Our target is a DUF1257 domain-containing protein from Streptomyces: MSHFSNAADDVIAERDELAVQVQRELELAGISAFRLVGTTERAGAEIEVDRGDDAAGGVFVTWKPHPTVSARAVESVRNGEYHARSIRHSGAIAMHMRDAVIGILVSAGFQAEASDDDMRPLAVRVRGGEG

We start from this 72-residue minibinder: GKINYVFPPNMTVEEALEMFKGYKIEEKKDRLEIELKDSEGNPIEITVRLRYNEKKGSLEAHLIRIESDDDN

Let's look at the site. A target helix presents S70, A73, V74, V77 and R78, with Y82, H83 and I87 following. A target loop offers nonpolar M119, P121 and L122 beside acidic D118, and another runs from L36 to E41. The binder meets these surfaces with its strands, a loop and a helix.

Every structure and every effect on binding here comes from a computer model's assessment, not from measurement. Each step edits the best design so far, which we'll call the baseline.

## Step 1: Positions 8, 51 and 64

P8M+R51K+I64W is predicted to be tolerated, and with no gain the baseline stays. Binder M8 settles against target V74, while K51 loses the salt bridge arginine makes with target E46. Binder W64 trades isoleucine's contacts with target M119 and P121 for V77. These gains and losses may roughly cancel.

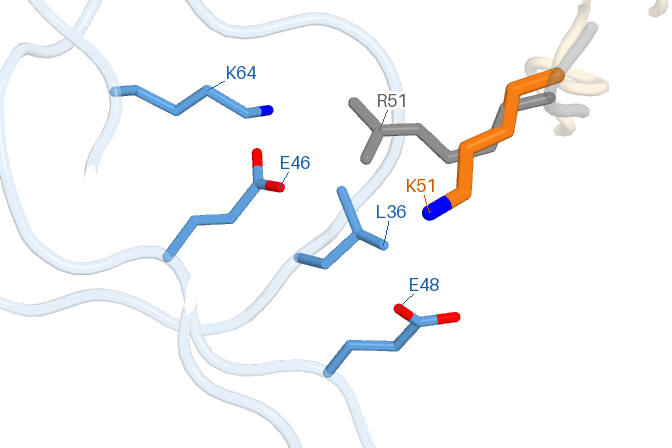
R51K near target L36, E46, E48 and K64, with the old side chain gray, the new one orange and target residues blue. Throughout, dashed lines are the polar contacts of just the one model drawn; the discussion ignores those that don't recur across predictions.

## Step 2: Positions 37, 46 and 51

K37V+I46D+R51K is predicted to be severely damaging, and the binder cannot be placed reliably. In the baseline, binder I46 rests against target Y82, which binder K37 only grazes. Since R51K has already appeared in a tolerated set, the likelier culprit is aspartate, a charge where an aromatic ring meets nonpolar surface.

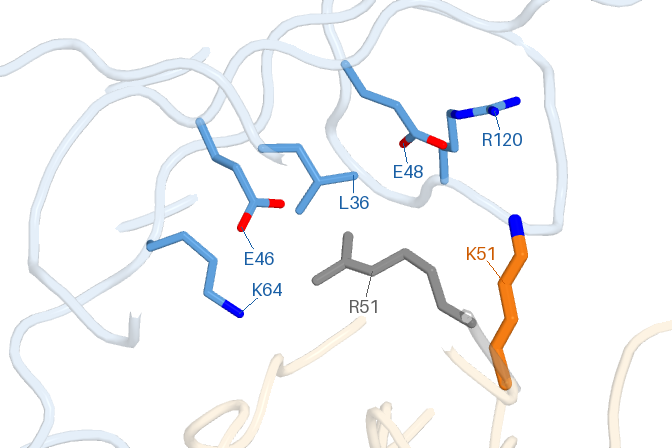
R51K, laid onto the baseline's pose, near target L36, E46, E48 and K64.

## Step 3: Positions 36, 46 and 68

Next comes L36I+I46L+S68L, predicted to be damaging. Binder I36 still meets target Y82, but L46 hardly reaches it, and binder Y5 and F7 lose some packing. A new contact between binder L68 and target H83 apparently does not compensate. Leucine and isoleucine differ only in branching, so shape may matter here.

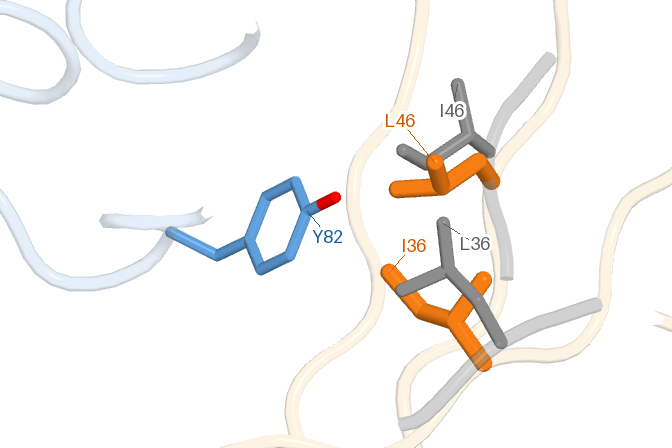
L36I and I46L beside target Y82.

## Step 4: Positions 19, 63 and 66

The prediction for M19I+L63M+I66R is heavily damaging, with no dependable bound arrangement. In the baseline, binder M19, L63 and I66 touch target R78, V77 and I87, respectively. Putting charged arginine against nonpolar I87 is a plausible cause, though we cannot separate the edits.

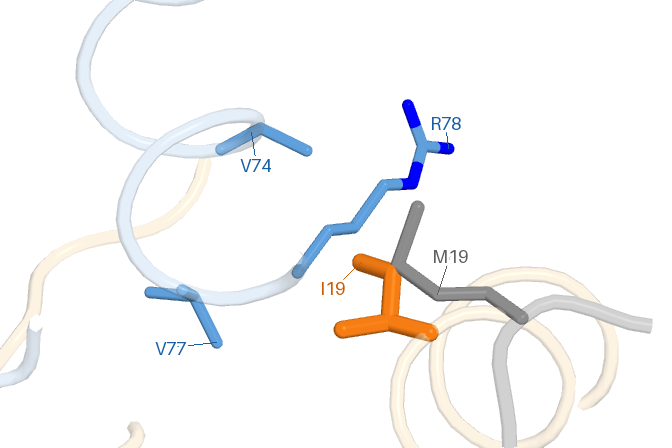
M19I near target V74, V77 and R78.

## Step 5: Positions 5, 20 and 64

Y5I+F20A+I64E is predicted to be very damaging, leaving the binder's placement uncertain. All three original side chains cover nonpolar target residues: binder Y5 lies on P121 and L122, F20 on V77, and I64 on M119 and P121. Removing two rings and adding a charge probably sacrifices much of that buried surface.

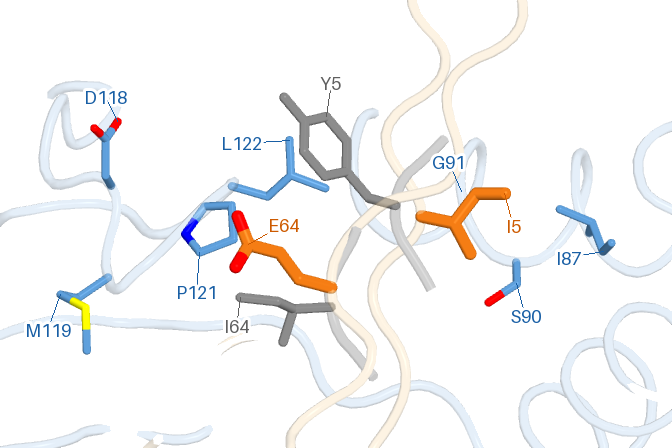
Y5I and I64E with target I87, D118, M119, P121 and L122.

## Step 6: Positions 62, 64 and 65

With H62N+I64K+R65Y, the predicted effect is again strongly damaging, and no trustworthy complex emerges. Binder H62 makes little contact in the baseline, but R65 hydrogen-bonds to the backbone of target D118, and I64 covers target M119 and P121. Taken with the previous step, this suggests that position 64 suits neither sign of charge.

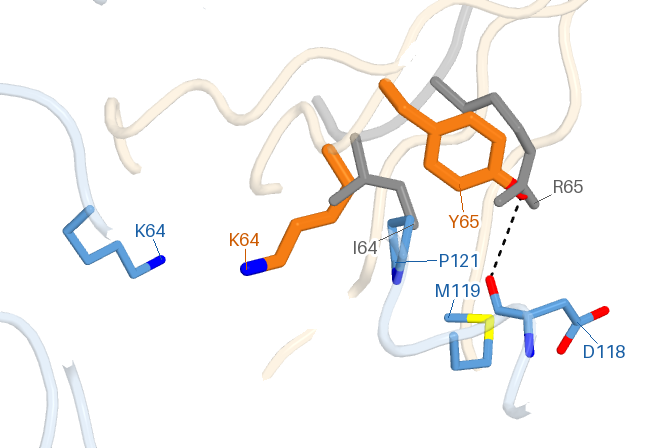
I64K and R65Y near target K64, D118, M119 and P121.

## Step 7: Positions 7, 9 and 49

F7I+P9L+R49W is predicted to be tolerated, so we keep the starting design. The binder shifts: its F7 lies against target T62, P65, A94 and L122, whereas I7 meets A73 and I87. Binder L9 makes a backbone hydrogen bond to target K64, and W49 lies on target D118 and M119, giving up arginine's salt bridge to E48. A different set of contacts seems to serve about equally well.

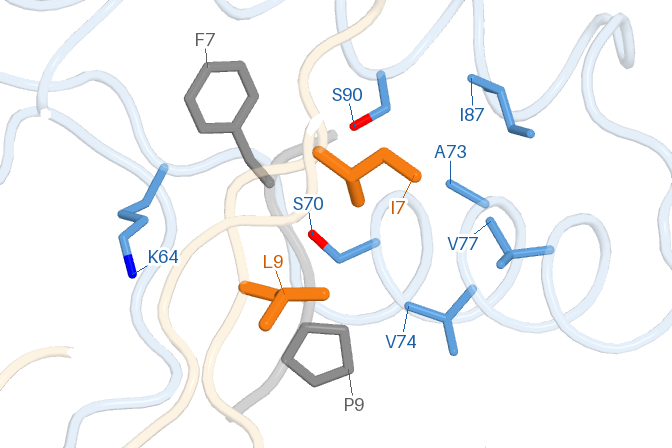
F7I and P9L with target K64, S70, A73 and I87.

## Step 8: Positions 6, 30 and 55

V6W+D30I+K55I is predicted to be badly damaging, and no reliable binding mode is found. The original residues only brush the target: binder V6 at A73 and I87, D30 at M119, and K55 at V37. Such light contacts do not explain the result, although tryptophan may be too bulky for valine's space.

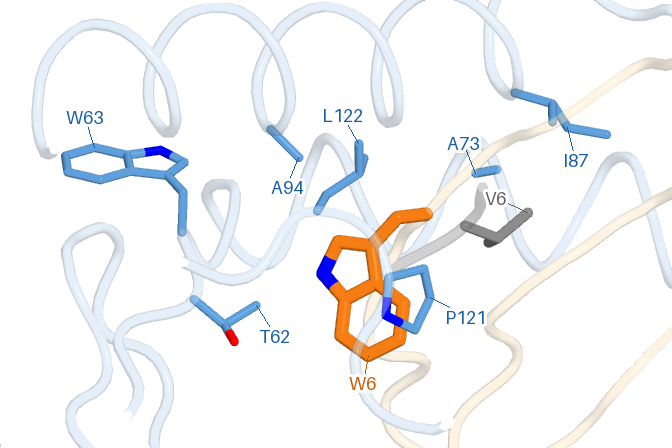
V6W among target W63, A73, I87 and L122.

## Step 9: Positions 19, 40 and 62

M19L+E40K+H62F is predicted to be advantageous, and all three edits enter the new baseline. Where binder M19 lies against target R78, L19 covers V77 as well, a natural pairing of nonpolar side chains. Binder position 40 still has no lasting contact, and 62 still only skims target K64. Binder N10 loses a hydrogen bond to target E41. Leucine offers the most visible explanation, but it is not tested alone.

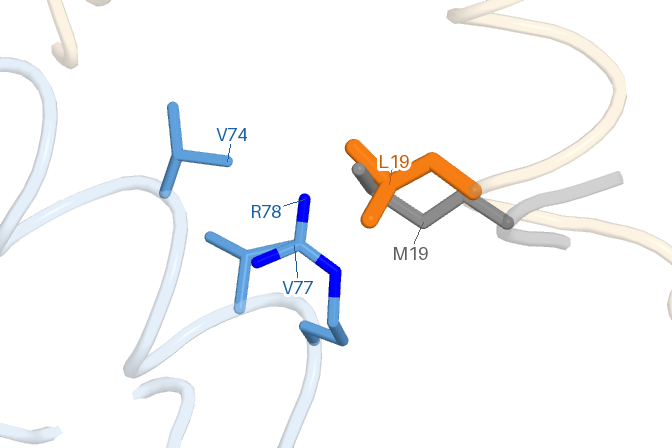
M19L near target V74, V77 and R78.

## Step 10: Positions 7, 10 and 55

On this baseline, F7Q+N10P+K55V is predicted to be damaging. Binder Q7 keeps target P65 and the backbone hydrogen bond to S70, and adds a hydrogen bond to K64, but gives up the ring's packing on T62, A94, P121 and L122. Binder V55 gains target V37, while P10 makes little contact. Lost packing could be responsible, or proline may constrain the binder's loop unfavorably.

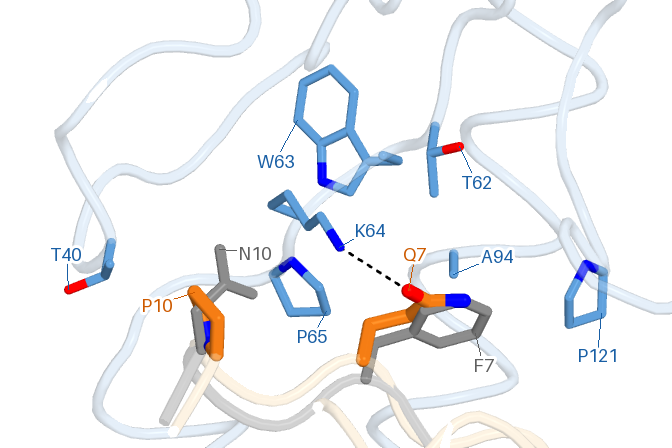
F7Q and N10P with target T40, T62, K64 and P65.

## Step 11: Positions 49, 64 and 66

R49P+I64D+I66N comes out as severely damaging in the prediction, without a credible bound position. The edits remove the binder arginine that pairs with target E48, and turn polar the side chains facing target M119, P121 and I87. Proline also lacks the backbone hydrogen used in strand pairing, so the binder's sheet itself may suffer.

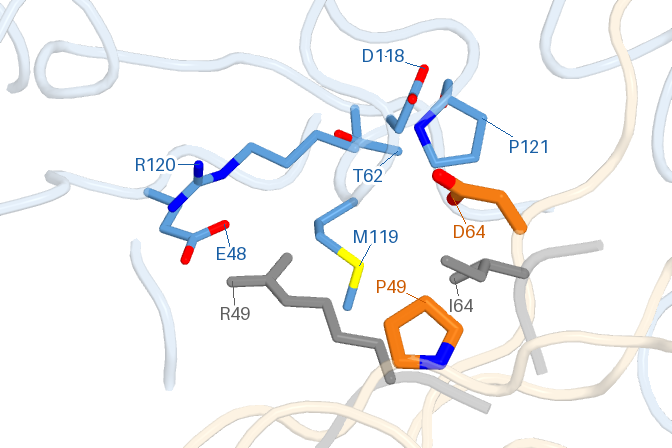
R49P and I64D, laid onto the baseline's pose, near target E48, M119, R120 and P121.

## Step 12: Positions 7, 30 and 64

F7L+D30W+I64D is predicted to be highly damaging. Binder L7 only grazes target P65, S70 and S90, in place of phenylalanine's broad contact. Binder D64 lets go of target M119 and scarcely reaches P121, although W30 picks up M119. Once more a charge at 64 accompanies a large loss, perhaps because that nonpolar patch cannot replace the water around it.

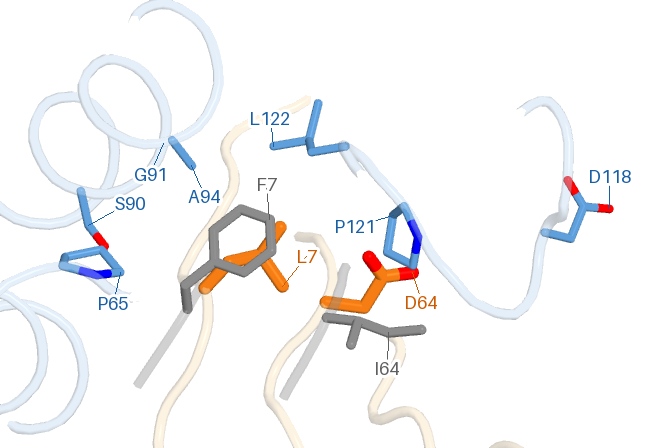
F7L and I64D with target P65, S90, P121 and L122.

## Step 13: Positions 10, 64 and 65

For N10Y+I64V+R65F, the change is predicted to be tolerated, and the baseline stands. Binder V64 has no persistent target contact, but its neighbors L63 and F65 now cover target P121. Binder Y10 reaches target T39 and E41, while R65's hydrogen bond to target D118 goes. Direct contact from 64 thus seems dispensable, at least when neighbors fill in.

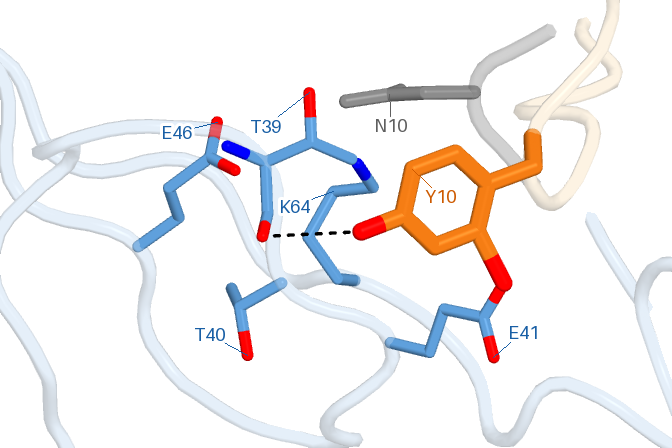
N10Y near target T39, T40, E41 and K64.

## Step 14: Positions 9, 19 and 44

P9K+L19F+I44M is predicted to be damaging. Binder F19 adds target V74 to V77 and R78, and M44 stays on target Y82. However, binder K9 loosens proline's contact with target S70, and F7 loses target P65 and L122. Extra contact on the target helix may not make up for a disturbed binder loop.

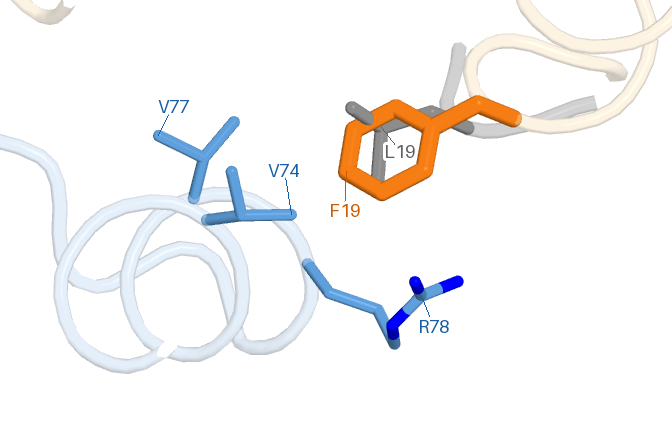
L19F near target V74, V77 and R78.

## Step 15: Positions 7, 10 and 49

Now take F7Q+N10P+R49L, predicted to be strongly damaging. Binder Q7 hydrogen-bonds to the backbone of target P121 but packs less than phenylalanine, and binder P8 and P9 come off target V74 and S70. Binder L49 keeps target M119 without the salt bridge to E48, and R51's bridge to target E46 also goes. These added losses may explain a larger drop than in step 10.

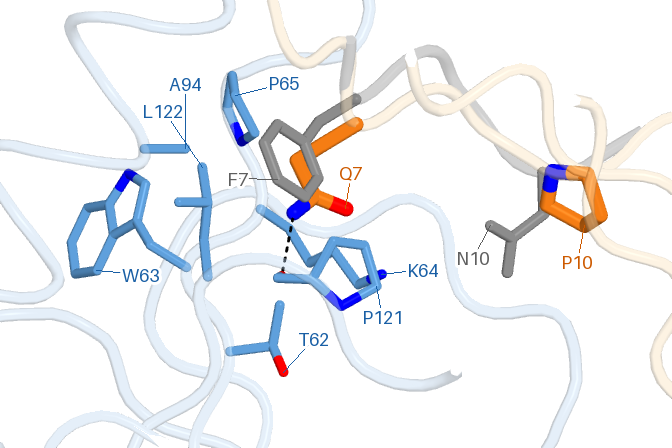
F7Q and N10P with target T62, P65, P121 and L122.

## Step 16: Positions 7, 23 and 30

F7Y+Y23E+D30P is predicted to be very damaging. Binder Y7 retains much of phenylalanine's packing, exchanging target A94 and P121 for K64. Binder E23 loses a faint contact with target Y82, P30 meets target M119, and R49 loses its salt bridge. These modest changes do not readily explain so large an effect.

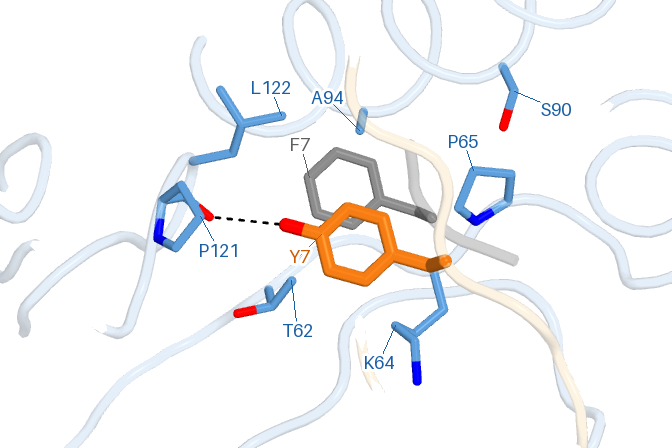
F7Y among target T62, K64, P65 and L122.

## Step 17: Positions 7, 36 and 53

F7Q+L36A+N53D is predicted to be advantageous and becomes the baseline. Binder Q7 packs less than phenylalanine, but hydrogen-bonds to the backbone of target W63 while keeping S70 and L122. Binder A36 still touches target Y82. Where binder N53 bonds to the backbone of target V37, D53 lies against G38 and hydrogen-bonds to both backbone and side chain of T39, good partners for a carboxylate.

No single edit can claim the gain. Notice, though, that both damaging sets containing F7Q also carry N10P, which casts suspicion on the proline.

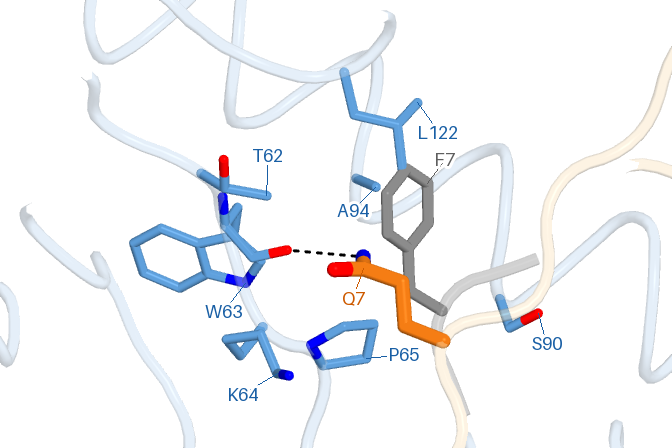
F7Q among target T62, W63, P65 and L122.

## What this target wants

The best design carries F7Q+M19L+L36A+E40K+N53D+H62F and is predicted to bind far better than the start, with a confidently modelled interface: GKINYVQPPNMTVEEALELFKGYKIEEKKDRLEIEAKDSKGNPIEITVRLRYDEKKGSLEAFLIRIESDDDN

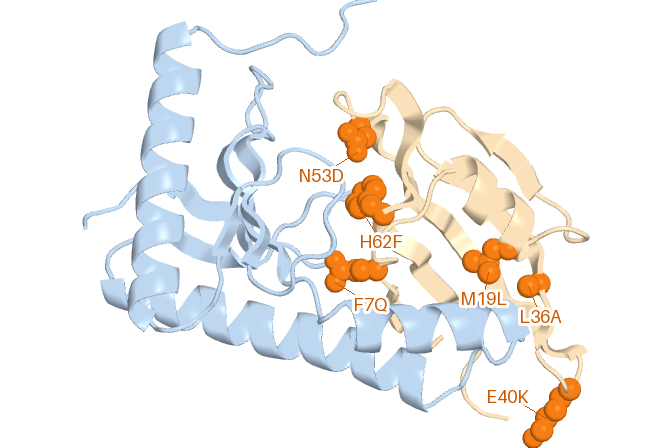
The final complex, with the target pale blue, the binder pale orange and side chains that differ from the start as orange spheres.

The predictions favor nonpolar or aromatic cover over three target patches. Binder Y5, F62 and L63 cover target M119, P121 and L122. Binder V6, P8, M11, L19, F20 and I66 line target A73, V74, V77 and I87, with leucine the best-supported choice at 19. Binder A36, I44 and I46 surround target Y82, and a small side chain suffices at 36.

Around those patches, they favor well-placed polar groups: binder D53 and E60 at target T39, D38 at target H83, and R51 at target E46. Binder position 7 can work through phenylalanine's packing or, in the right company, glutamine's hydrogen bonding. The salt bridge from binder R49 appears optional, since the best design does without it.

As for what to avoid, the predictions disfavor sets that put a charge at binder 46 or 64, a polar residue at 66 or proline at 10, as well as those that put tryptophan at 6 or strip the rings from 5 and 20. Because the edits always arrive in groups, each of these preferences remains an inference.